Mutational analysis of a nanobody designed against FlgN

The starting design is a 112-residue nanobody modelled against a largely helical surface of the FlgN protein from Planctomycetota. All structures and binding effects described here are computed predictions, and experiments might show something different.

Target sequence, possibly a single domain of the protein: MPEFITELWLEKHAILTDIYELTQHQYTYVENNQIDGVLDILAQKQRLLARLQQVDSRLTRSGDQKGGSAEDTRNIASGLPEVVKACRELLEKIVQVEQECHARLEKRRDAIAAELGQLHEVSRARAAYMGGNAIPGGELDLTL

Starting nanobody sequence: EVQLVESGGGLVQAGGSLRLSCVASGILISRSYLAWYRQPPGNERDWVATIHSGSTVYADSVKGRFTVSRDNAKNTLYLQMNSLEPEDTATYYCWDGRNKIWGQGTLVTVSS

A model of the two together, with the target as the first chain:
Amino acid sequence: MPEFITELWLEKHAILTDIYELTQHQYTYVENNQIDGVLDILAQKQRLLARLQQVDSRLTRSGDQKGGSAEDTRNIASGLPEVVKACRELLEKIVQVEQECHARLEKRRDAIAAELGQLHEVSRARAAYMGGNAIPGGELDLTL
Amino acid sequence: EVQLVESGGGLVQAGGSLRLSCVASGILISRSYLAWYRQPPGNERDWVATIHSGSTVYADSVKGRFTVSRDNAKNTLYLQMNSLEPEDTATYYCWDGRNKIWGQGTLVTVSS
Repeated sequence: MPEFITELWLEKHAILTDIYELTQHQYTYVENNQIDGVLDILAQKQRLLARLQQVDSRLTRSGDQKGGSAEDTRNIASGLPEVVKACRELLEKIVQVEQECHARLEKRRDAIAAELGQLHEVSRARAAYMGGNAIPGGELDLTL
Repeated sequence: EVQLVESGGGLVQAGGSLRLSCVASGILISRSYLAWYRQPPGNERDWVATIHSGSTVYADSVKGRFTVSRDNAKNTLYLQMNSLEPEDTATYYCWDGRNKIWGQGTLVTVSS
């Protein structure tokens, strides 16, 4: 009975470790503007998140089987607090790298939008300039 | 079929060192999440340490004294035990969390 709770936490630790490694690879793909790589990583992380949710559900049921009291959870094997701490630290690291990936993607999106806006302004200014400087009898080509 | 075979147990004096081995077949050590457990005489099996990928975690009672490592070429998991105490006397088991497979165990006896 106590051993299966430890096994669930060890499985959670393994899943979080895999998610963290994928998140570090995601960061590299974001750095190198390899969007197909980012999308592939996100798909793999979704499968791991689904497994994590199943493990968390089983951990909740294990607490219910033991009566669910705080004292029951304190009677867990002596090493279990260290695994719980490792999982928490991994989650914090994952969130930090995720936030950096998100910020860089937003910055890149904003930079592209600004460039597109500048190109539109240049096209508008070019059209106005050509119209204002048209030679009498000449036609302004607006298709440029 | 996954098989785990522990070895390296024996009698050692308190303060001594011992290295346990767990040879795996049917899995790759490098891709598995593995743990060491121990069962003291007359007590329940207790978790000692885990390794998965580049991450290791130790029970508080062994932290700083025990080190988990692996040799991927030999498909072998190791437990280096230093500063052994009589309370470390137990049968030590290797465990594969993916397949839920235990080894046969190897006995470590620490004398005062």

Residues are numbered sequentially along each chain, not by an antibody scheme. The nanobody gathers Tyr37, Trp47 and Thr50 around target Leu10, while its Tyr33 lies against target Glu11 and Ala14. In CDR2, His52, Ser53 and Ser55 form hydrogen bonds to target Asp18, Glu21 and His13, respectively, and Val57 rests among target His13, Glu82, Val83 and Ala86. Binder Lys63 and Lys100 form salt bridges with target Glu82 and Glu11. Each candidate is built from, and compared with, the best design so far.

(1) The first candidate, S55V/W95I, is predicted to bind far worse than the starting design. Valine lacks the hydroxyl with which Ser55 bonds to target His13, and isoleucine replaces the broad CDR3 ring that lies against target Glu7. Either loss could matter, but the candidate has no reliable pose from which to judge.

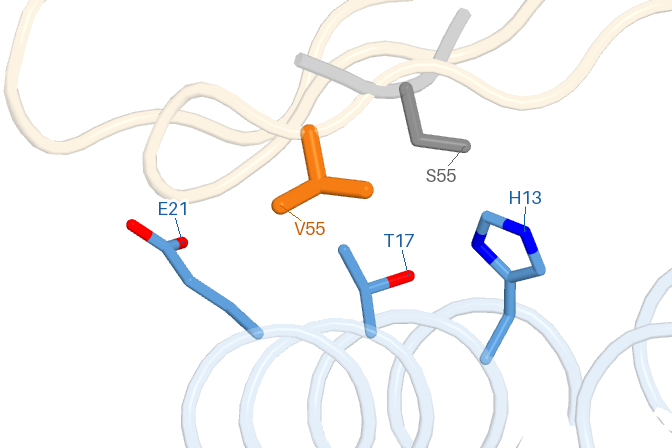
The S55V site with target His13, Thr17 and Glu21, showing the old side chain in gray, the new one in orange and target residues in blue. These views use one predicted model apiece and draw its polar contacts as dashes; only those that persist from model to model count as bonds in the text.

(2) With H52N/Y58W, both in CDR2, predicted binding is much weaker, and the nanobody cannot be placed with confidence. His52 normally covers target Ala14 and Thr17 while bonding to Asp18, whereas Tyr58 only grazes target Glu82. Losing the histidine ring is the likelier cause, although the two mutations are not separated.

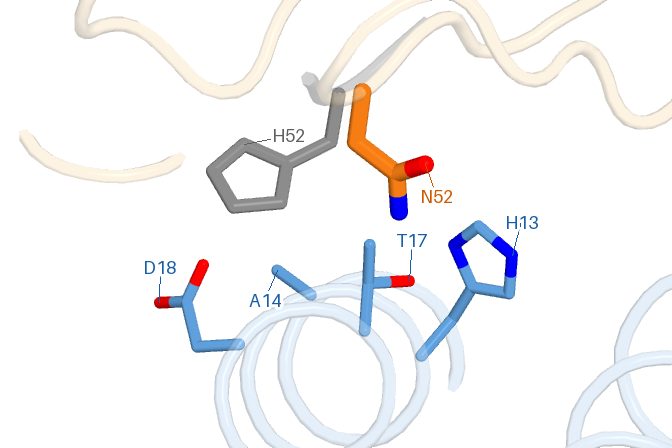
H52N, laid onto the earlier design's pose, with target His13, Ala14, Thr17 and Asp18.

(3) The single CDR2 mutation A59R outperforms the starting design in silico by a wide margin. Alanine scarcely reaches target Gly79 and Glu82, but the long arginine side chain donates a hydrogen bond to the Gly79 backbone. Nearby, the backbone of binder Asp60 gains a hydrogen bond to target Glu82, and Trp47 shifts from target Thr6 and Gly79 onto Leu80. Arginine appears to secure this edge of the interface, and A59R is carried forward.

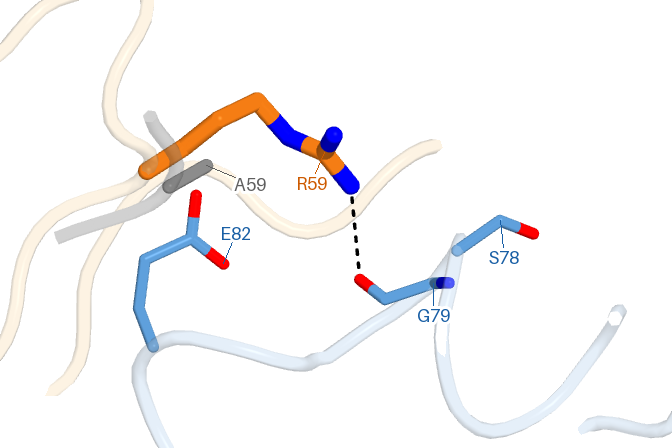
A59R beside target Ser78, Gly79 and Glu82.

(4) T50R/R98Y greatly underperforms the A59R design in silico. Thr50 in CDR2 sits against target Leu10, while Arg98 in CDR3 has no steady partner. No dependable pose emerges, but placing a charged arginine against a hydrophobic leucine is a plausible source of the penalty.

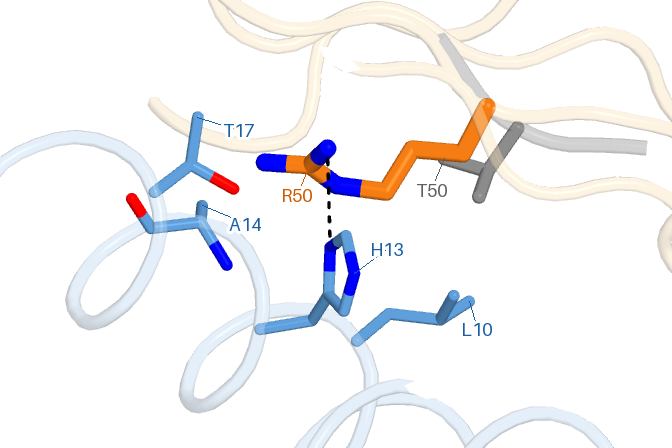
T50R with target Leu10, His13, Ala14 and Thr17.

(5) R59Q is predicted to bind worse than the best design so far. The shorter, neutral glutamine loses the bond to the target Gly79 backbone and only brushes that region. Binder Asp46 gains a hydrogen bond to target Ser78, and Trp47 moves from target Leu80 back to Gly79, apparently without compensating. Arginine's reach or charge therefore seems to matter, and it stays.

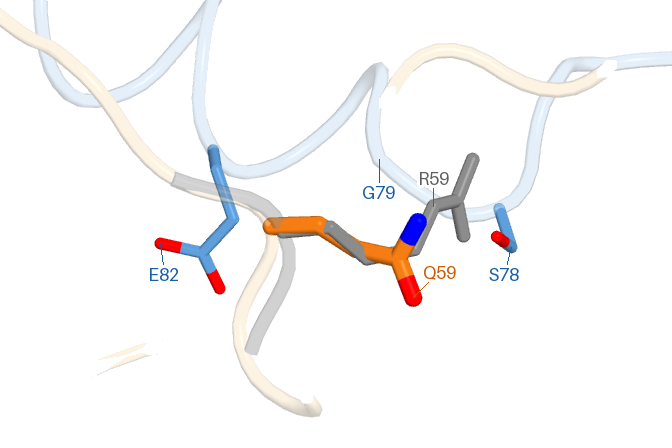
R59Q near target Ser78, Gly79 and Glu82.

(6) For Y33M/T50Y, predicted binding is essentially unchanged. In CDR1, methionine preserves the contacts that Tyr33 makes with target Leu10, Glu11 and Ala14. Tyr50 lies against target Leu10 and His13 and bonds to the backbone of Leu10 and Ala14, but binder Ser55 loses its bond to target His13, and Trp47 trades target Leu80 for Thr6. Gains and losses may cancel. Position 50 can evidently hold a large ring in this pairing, though neither mutation is kept.

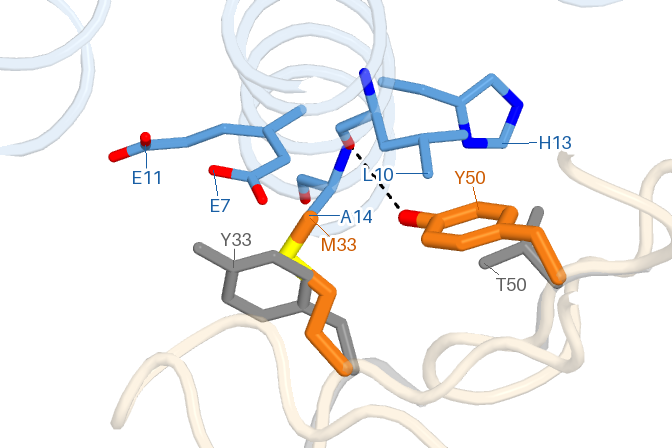
Y33M/T50Y with target Glu7, Leu10, Glu11, His13 and Ala14.

(7) The candidate Y33E/R59Y is predicted to bind much worse and yields no trustworthy pose. Glutamate puts a negative charge where an aromatic ring meets target Leu10, Ala14 and the acidic Glu11, while tyrosine replaces the arginine that bonds to target Gly79. Charge repulsion and the loss of that anchor may both contribute.

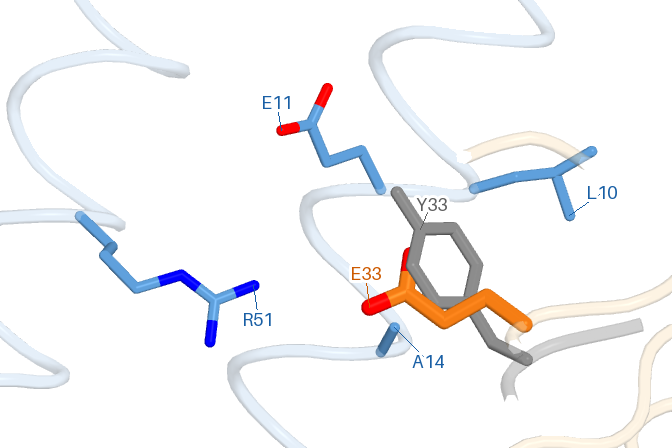
Y33E with target Leu10, Glu11, Ala14 and Arg51.

(8) H52W/K100N makes predicted binding far weaker. Tryptophan may be too bulky for the place His52 occupies beside target Ala14, Thr17 and Asp18. Neutral asparagine also cannot keep the salt bridge that Lys100, in CDR3, makes with target Glu7 in the best design so far. With the pose uncertain, the two effects cannot be weighed.

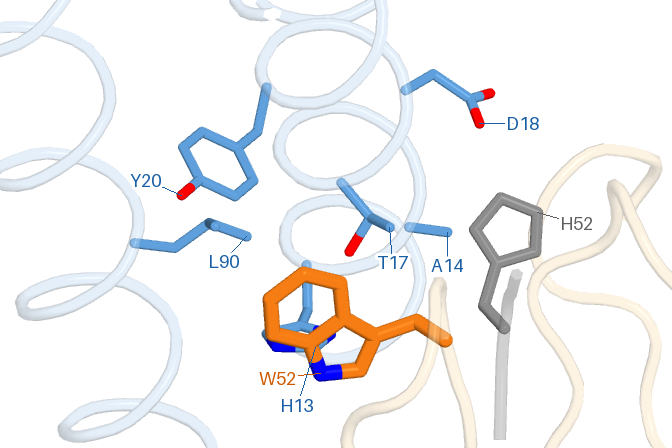
H52W among target His13, Ala14, Thr17, Asp18, Tyr20 and Leu90.

(9) A35V/Y58R underperforms in silico. Valine in CDR1 turns a marginal contact with target Leu10 into real packing, and Arg58 remains as peripheral to target Glu82 as tyrosine was. Binder Trp47 gains target Thr6 and Arg59 forms a salt bridge with target Glu82, but Val57 and Trp95 lose their contacts with target Ala86 and Leu10, respectively. Added bulk at position 35 may displace neighbouring packing, although an effect of Arg58 cannot be excluded.

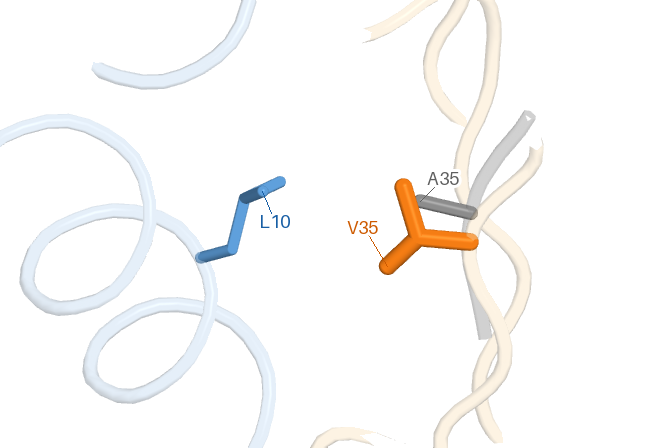
A35V next to target Leu10.

(10) Predicted binding is much weaker for T50L/R59N, which has no well-defined pose. Leucine would seem chemically suited to replace Thr50 against target Leu10, though its branched shape may fit poorly. Asparagine is probably too short to reproduce the bond from Arg59 to target Gly79, as the glutamine result suggests.

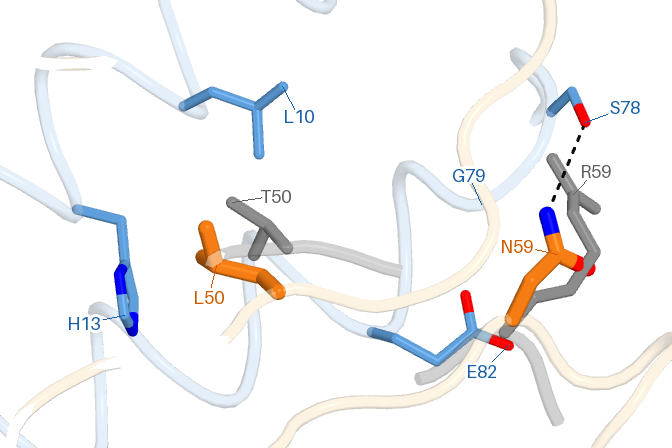
T50L/R59N with target Leu10, His13, Ser78, Gly79 and Glu82.

(11) Y33A/V57W underperforms heavily in silico. Alanine removes the ring covering target Leu10, Glu11 and Ala14, and tryptophan brings a large ring to where valine fits among target His13, Glu82, Val83 and Ala86. A gap at one site and crowding at the other are reasonable inferences, but no reliable structure confirms them.

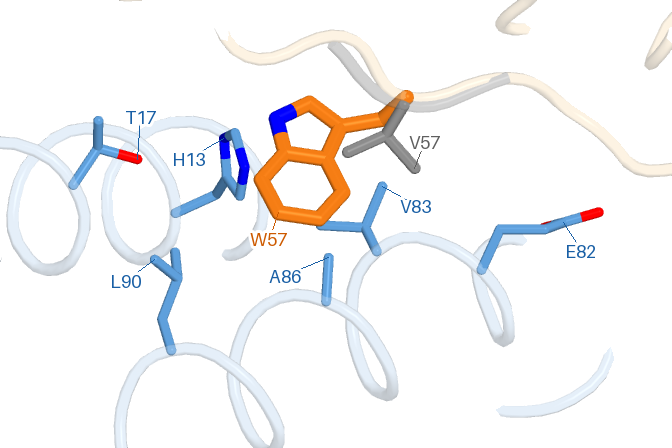
V57W, laid onto the earlier design's pose, with target His13, Thr17, Glu82, Val83, Ala86 and Leu90.

(12) The CDR2 pair S53K/G54S is predicted to bind better. Where Ser53 offers a hydrogen bond to target Glu21, lysine lies along that residue and forms salt bridges with both it and target Asp18, about a helical turn away. Position 54 hardly meets target Glu21 before or after. The contacts point to charge complementarity at position 53, though lysine is not tested alone. Both mutations join A59R.

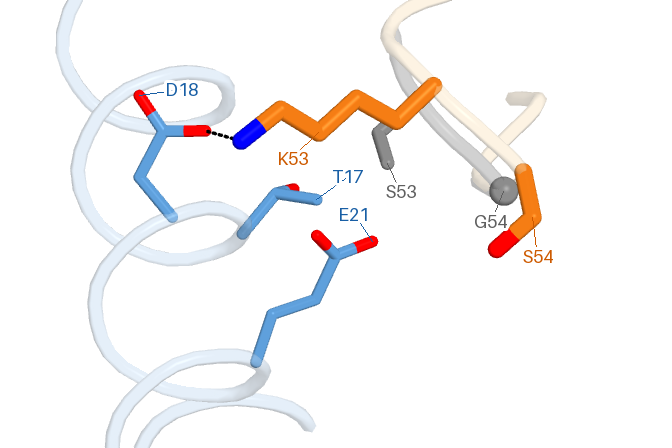
S53K/G54S with target Thr17, Asp18 and Glu21.

(13) Against this new best design, A35T/K100L shows weaker predicted binding. Threonine makes fuller contact with target Leu10 than alanine does, but Leu100 gives up the lysine's salt bridges to target Glu7 and Glu11 and finds no lasting partner. The lost charge pairing may be responsible, although both candidates that enlarge position 35 have now fared worse.

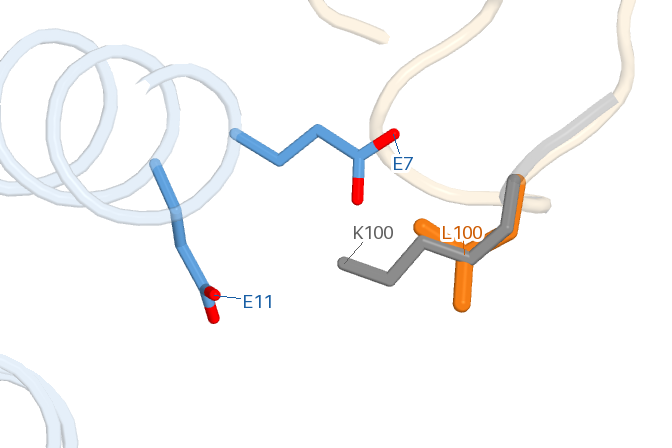
K100L with target Glu7 and Glu11.

(14) H52L/Y58N is predicted to bind far worse, and its placement is unresolved. Leucine could offer nonpolar contact to target Ala14 and Thr17, but it cannot replace the histidine's hydrogen bond to target Asp18. Since Tyr58 contributes little contact, the result again suggests that His52 matters, perhaps for both its shape and its polarity.

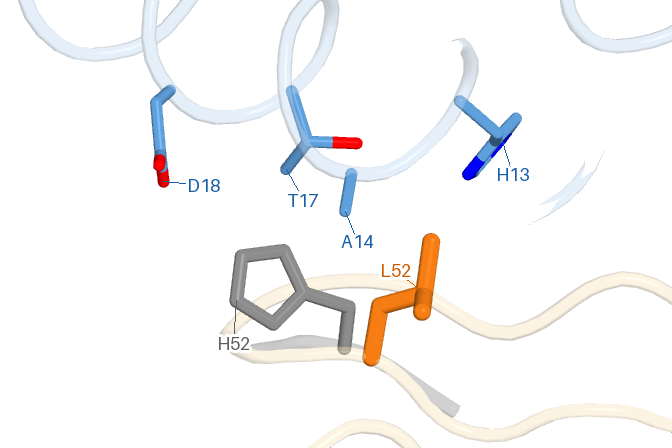
H52L with target His13, Ala14, Thr17 and Asp18.

(15) S55Y/Y58D outperforms the best design so far in silico. Position 55 gives up its hydrogen bond to target His13, and its new ring extends the packing from target Thr17 to Tyr20 and Glu21. Asp58 stays at the fringe of target Glu82, while binder Arg59 gains a salt bridge to that glutamate and Trp47 picks up target Thr6. Those last two contacts also appear in candidate 9, so the broader aromatic packing is the more persuasive explanation, though it is not isolated. Both mutations are retained.

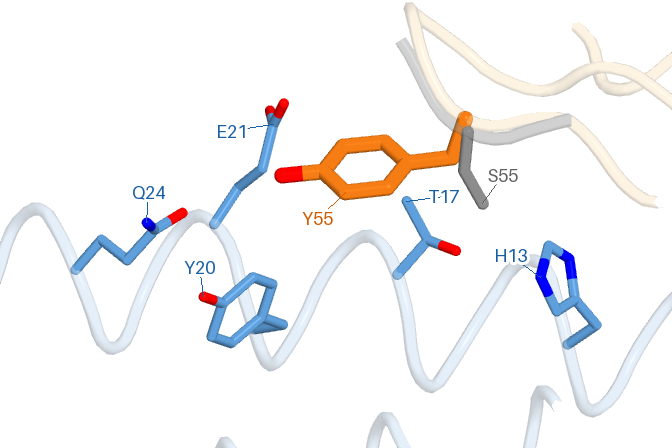
S55Y with target His13, Thr17, Tyr20, Glu21 and Gln24.

(16) With K53G/R59A, predicted binding becomes far weaker. Glycine abandons the salt bridges to target Asp18 and Glu21, and alanine loses both the bond to target Gly79 and the bridge to Glu82. Binder Val57 and Trp102 also part from target Ala86 and Glu3, respectively. This is consistent with the two long, positive side chains holding separate acidic parts of the site.

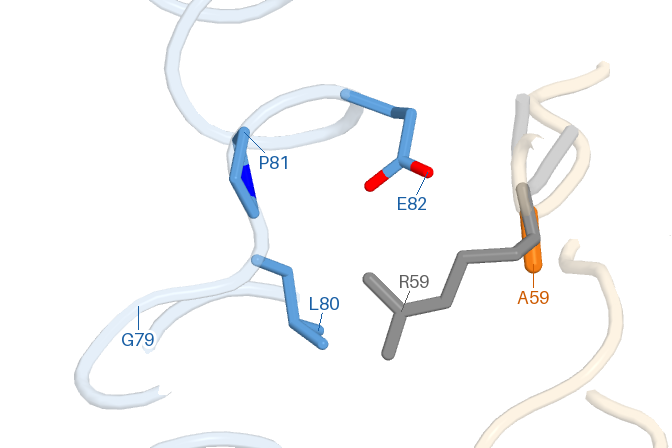
R59A with target Gly79, Leu80, Pro81 and Glu82.

(17) The single mutation Y33H is predicted to bind worse. Histidine stays against target Leu10 and Ala14 and adds a hydrogen bond to the Leu10 backbone, but it no longer covers target Glu11. The new bond apparently does not repay the reduced packing of a smaller, more polar ring, and Tyr33 remains.

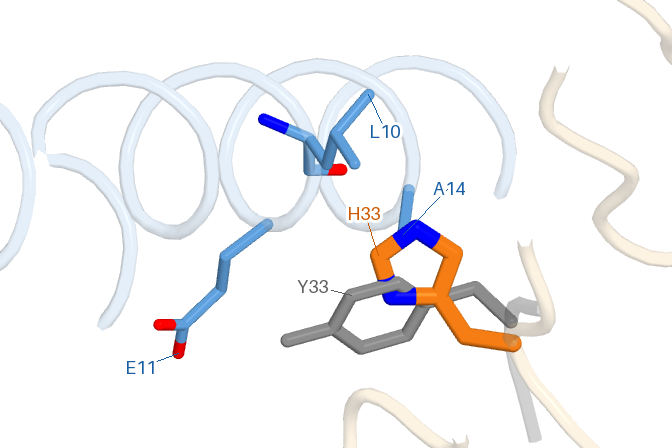
Y33H with target Leu10, Glu11 and Ala14.

The best design overall is candidate 15, which carries S53K/G54S/S55Y/Y58D/A59R. It is predicted to bind far better than the starting design, and its interface is modelled with confidence.

Final nanobody sequence: EVQLVESGGGLVQAGGSLRLSCVASGILISRSYLAWYRQPPGNERDWVATIHKSYTVDRDSVKGRFTVSRDNAKNTLYLQMNSLEPEDTATYYCWDGRNKIWGQGTLVTVSS

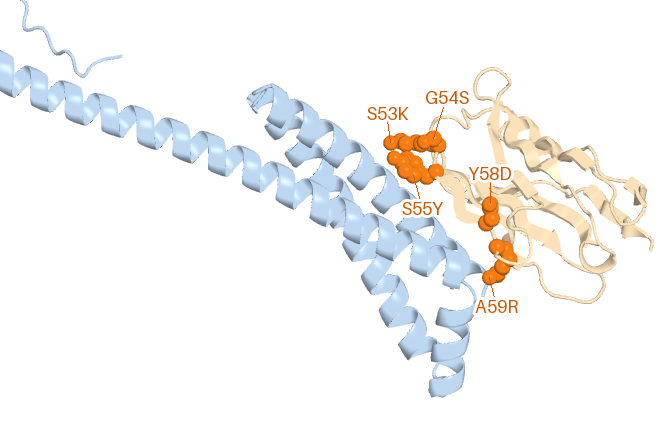
The whole final complex, with the target in pale blue, the binder in pale orange and the side chains that differ from the start as orange spheres.

The predictions favor a binder that covers the target's nonpolar centre and reaches its acidic flanks with long, positive side chains. Binder Tyr33, Tyr37, Trp47, Thr50 and Trp95 surround target Leu10, and the compact Val57 sits between target His13 and Val83. Arginine at position 59, reaching target Gly79 and Glu82, has the clearest support from single mutations. Paired mutations support lysine at 53 for target Asp18 and Glu21, histidine at 52 for target Asp18, and an aromatic ring at 55 over target Thr17 and Tyr20. Position 33 appears to need broad packing, supplied by tyrosine or, alongside Tyr50, by methionine.

The predictions disfavor shortening binder Arg59 or putting histidine at 33. Less certainly, because the evidence comes from pairs, they argue against replacing His52, placing charge at 33 or 50, enlarging 35 or 57, and removing Lys100, although that lysine is not among the final contacts. An added hydrogen bond or packing contact seems to bring little when it costs existing contacts nearby.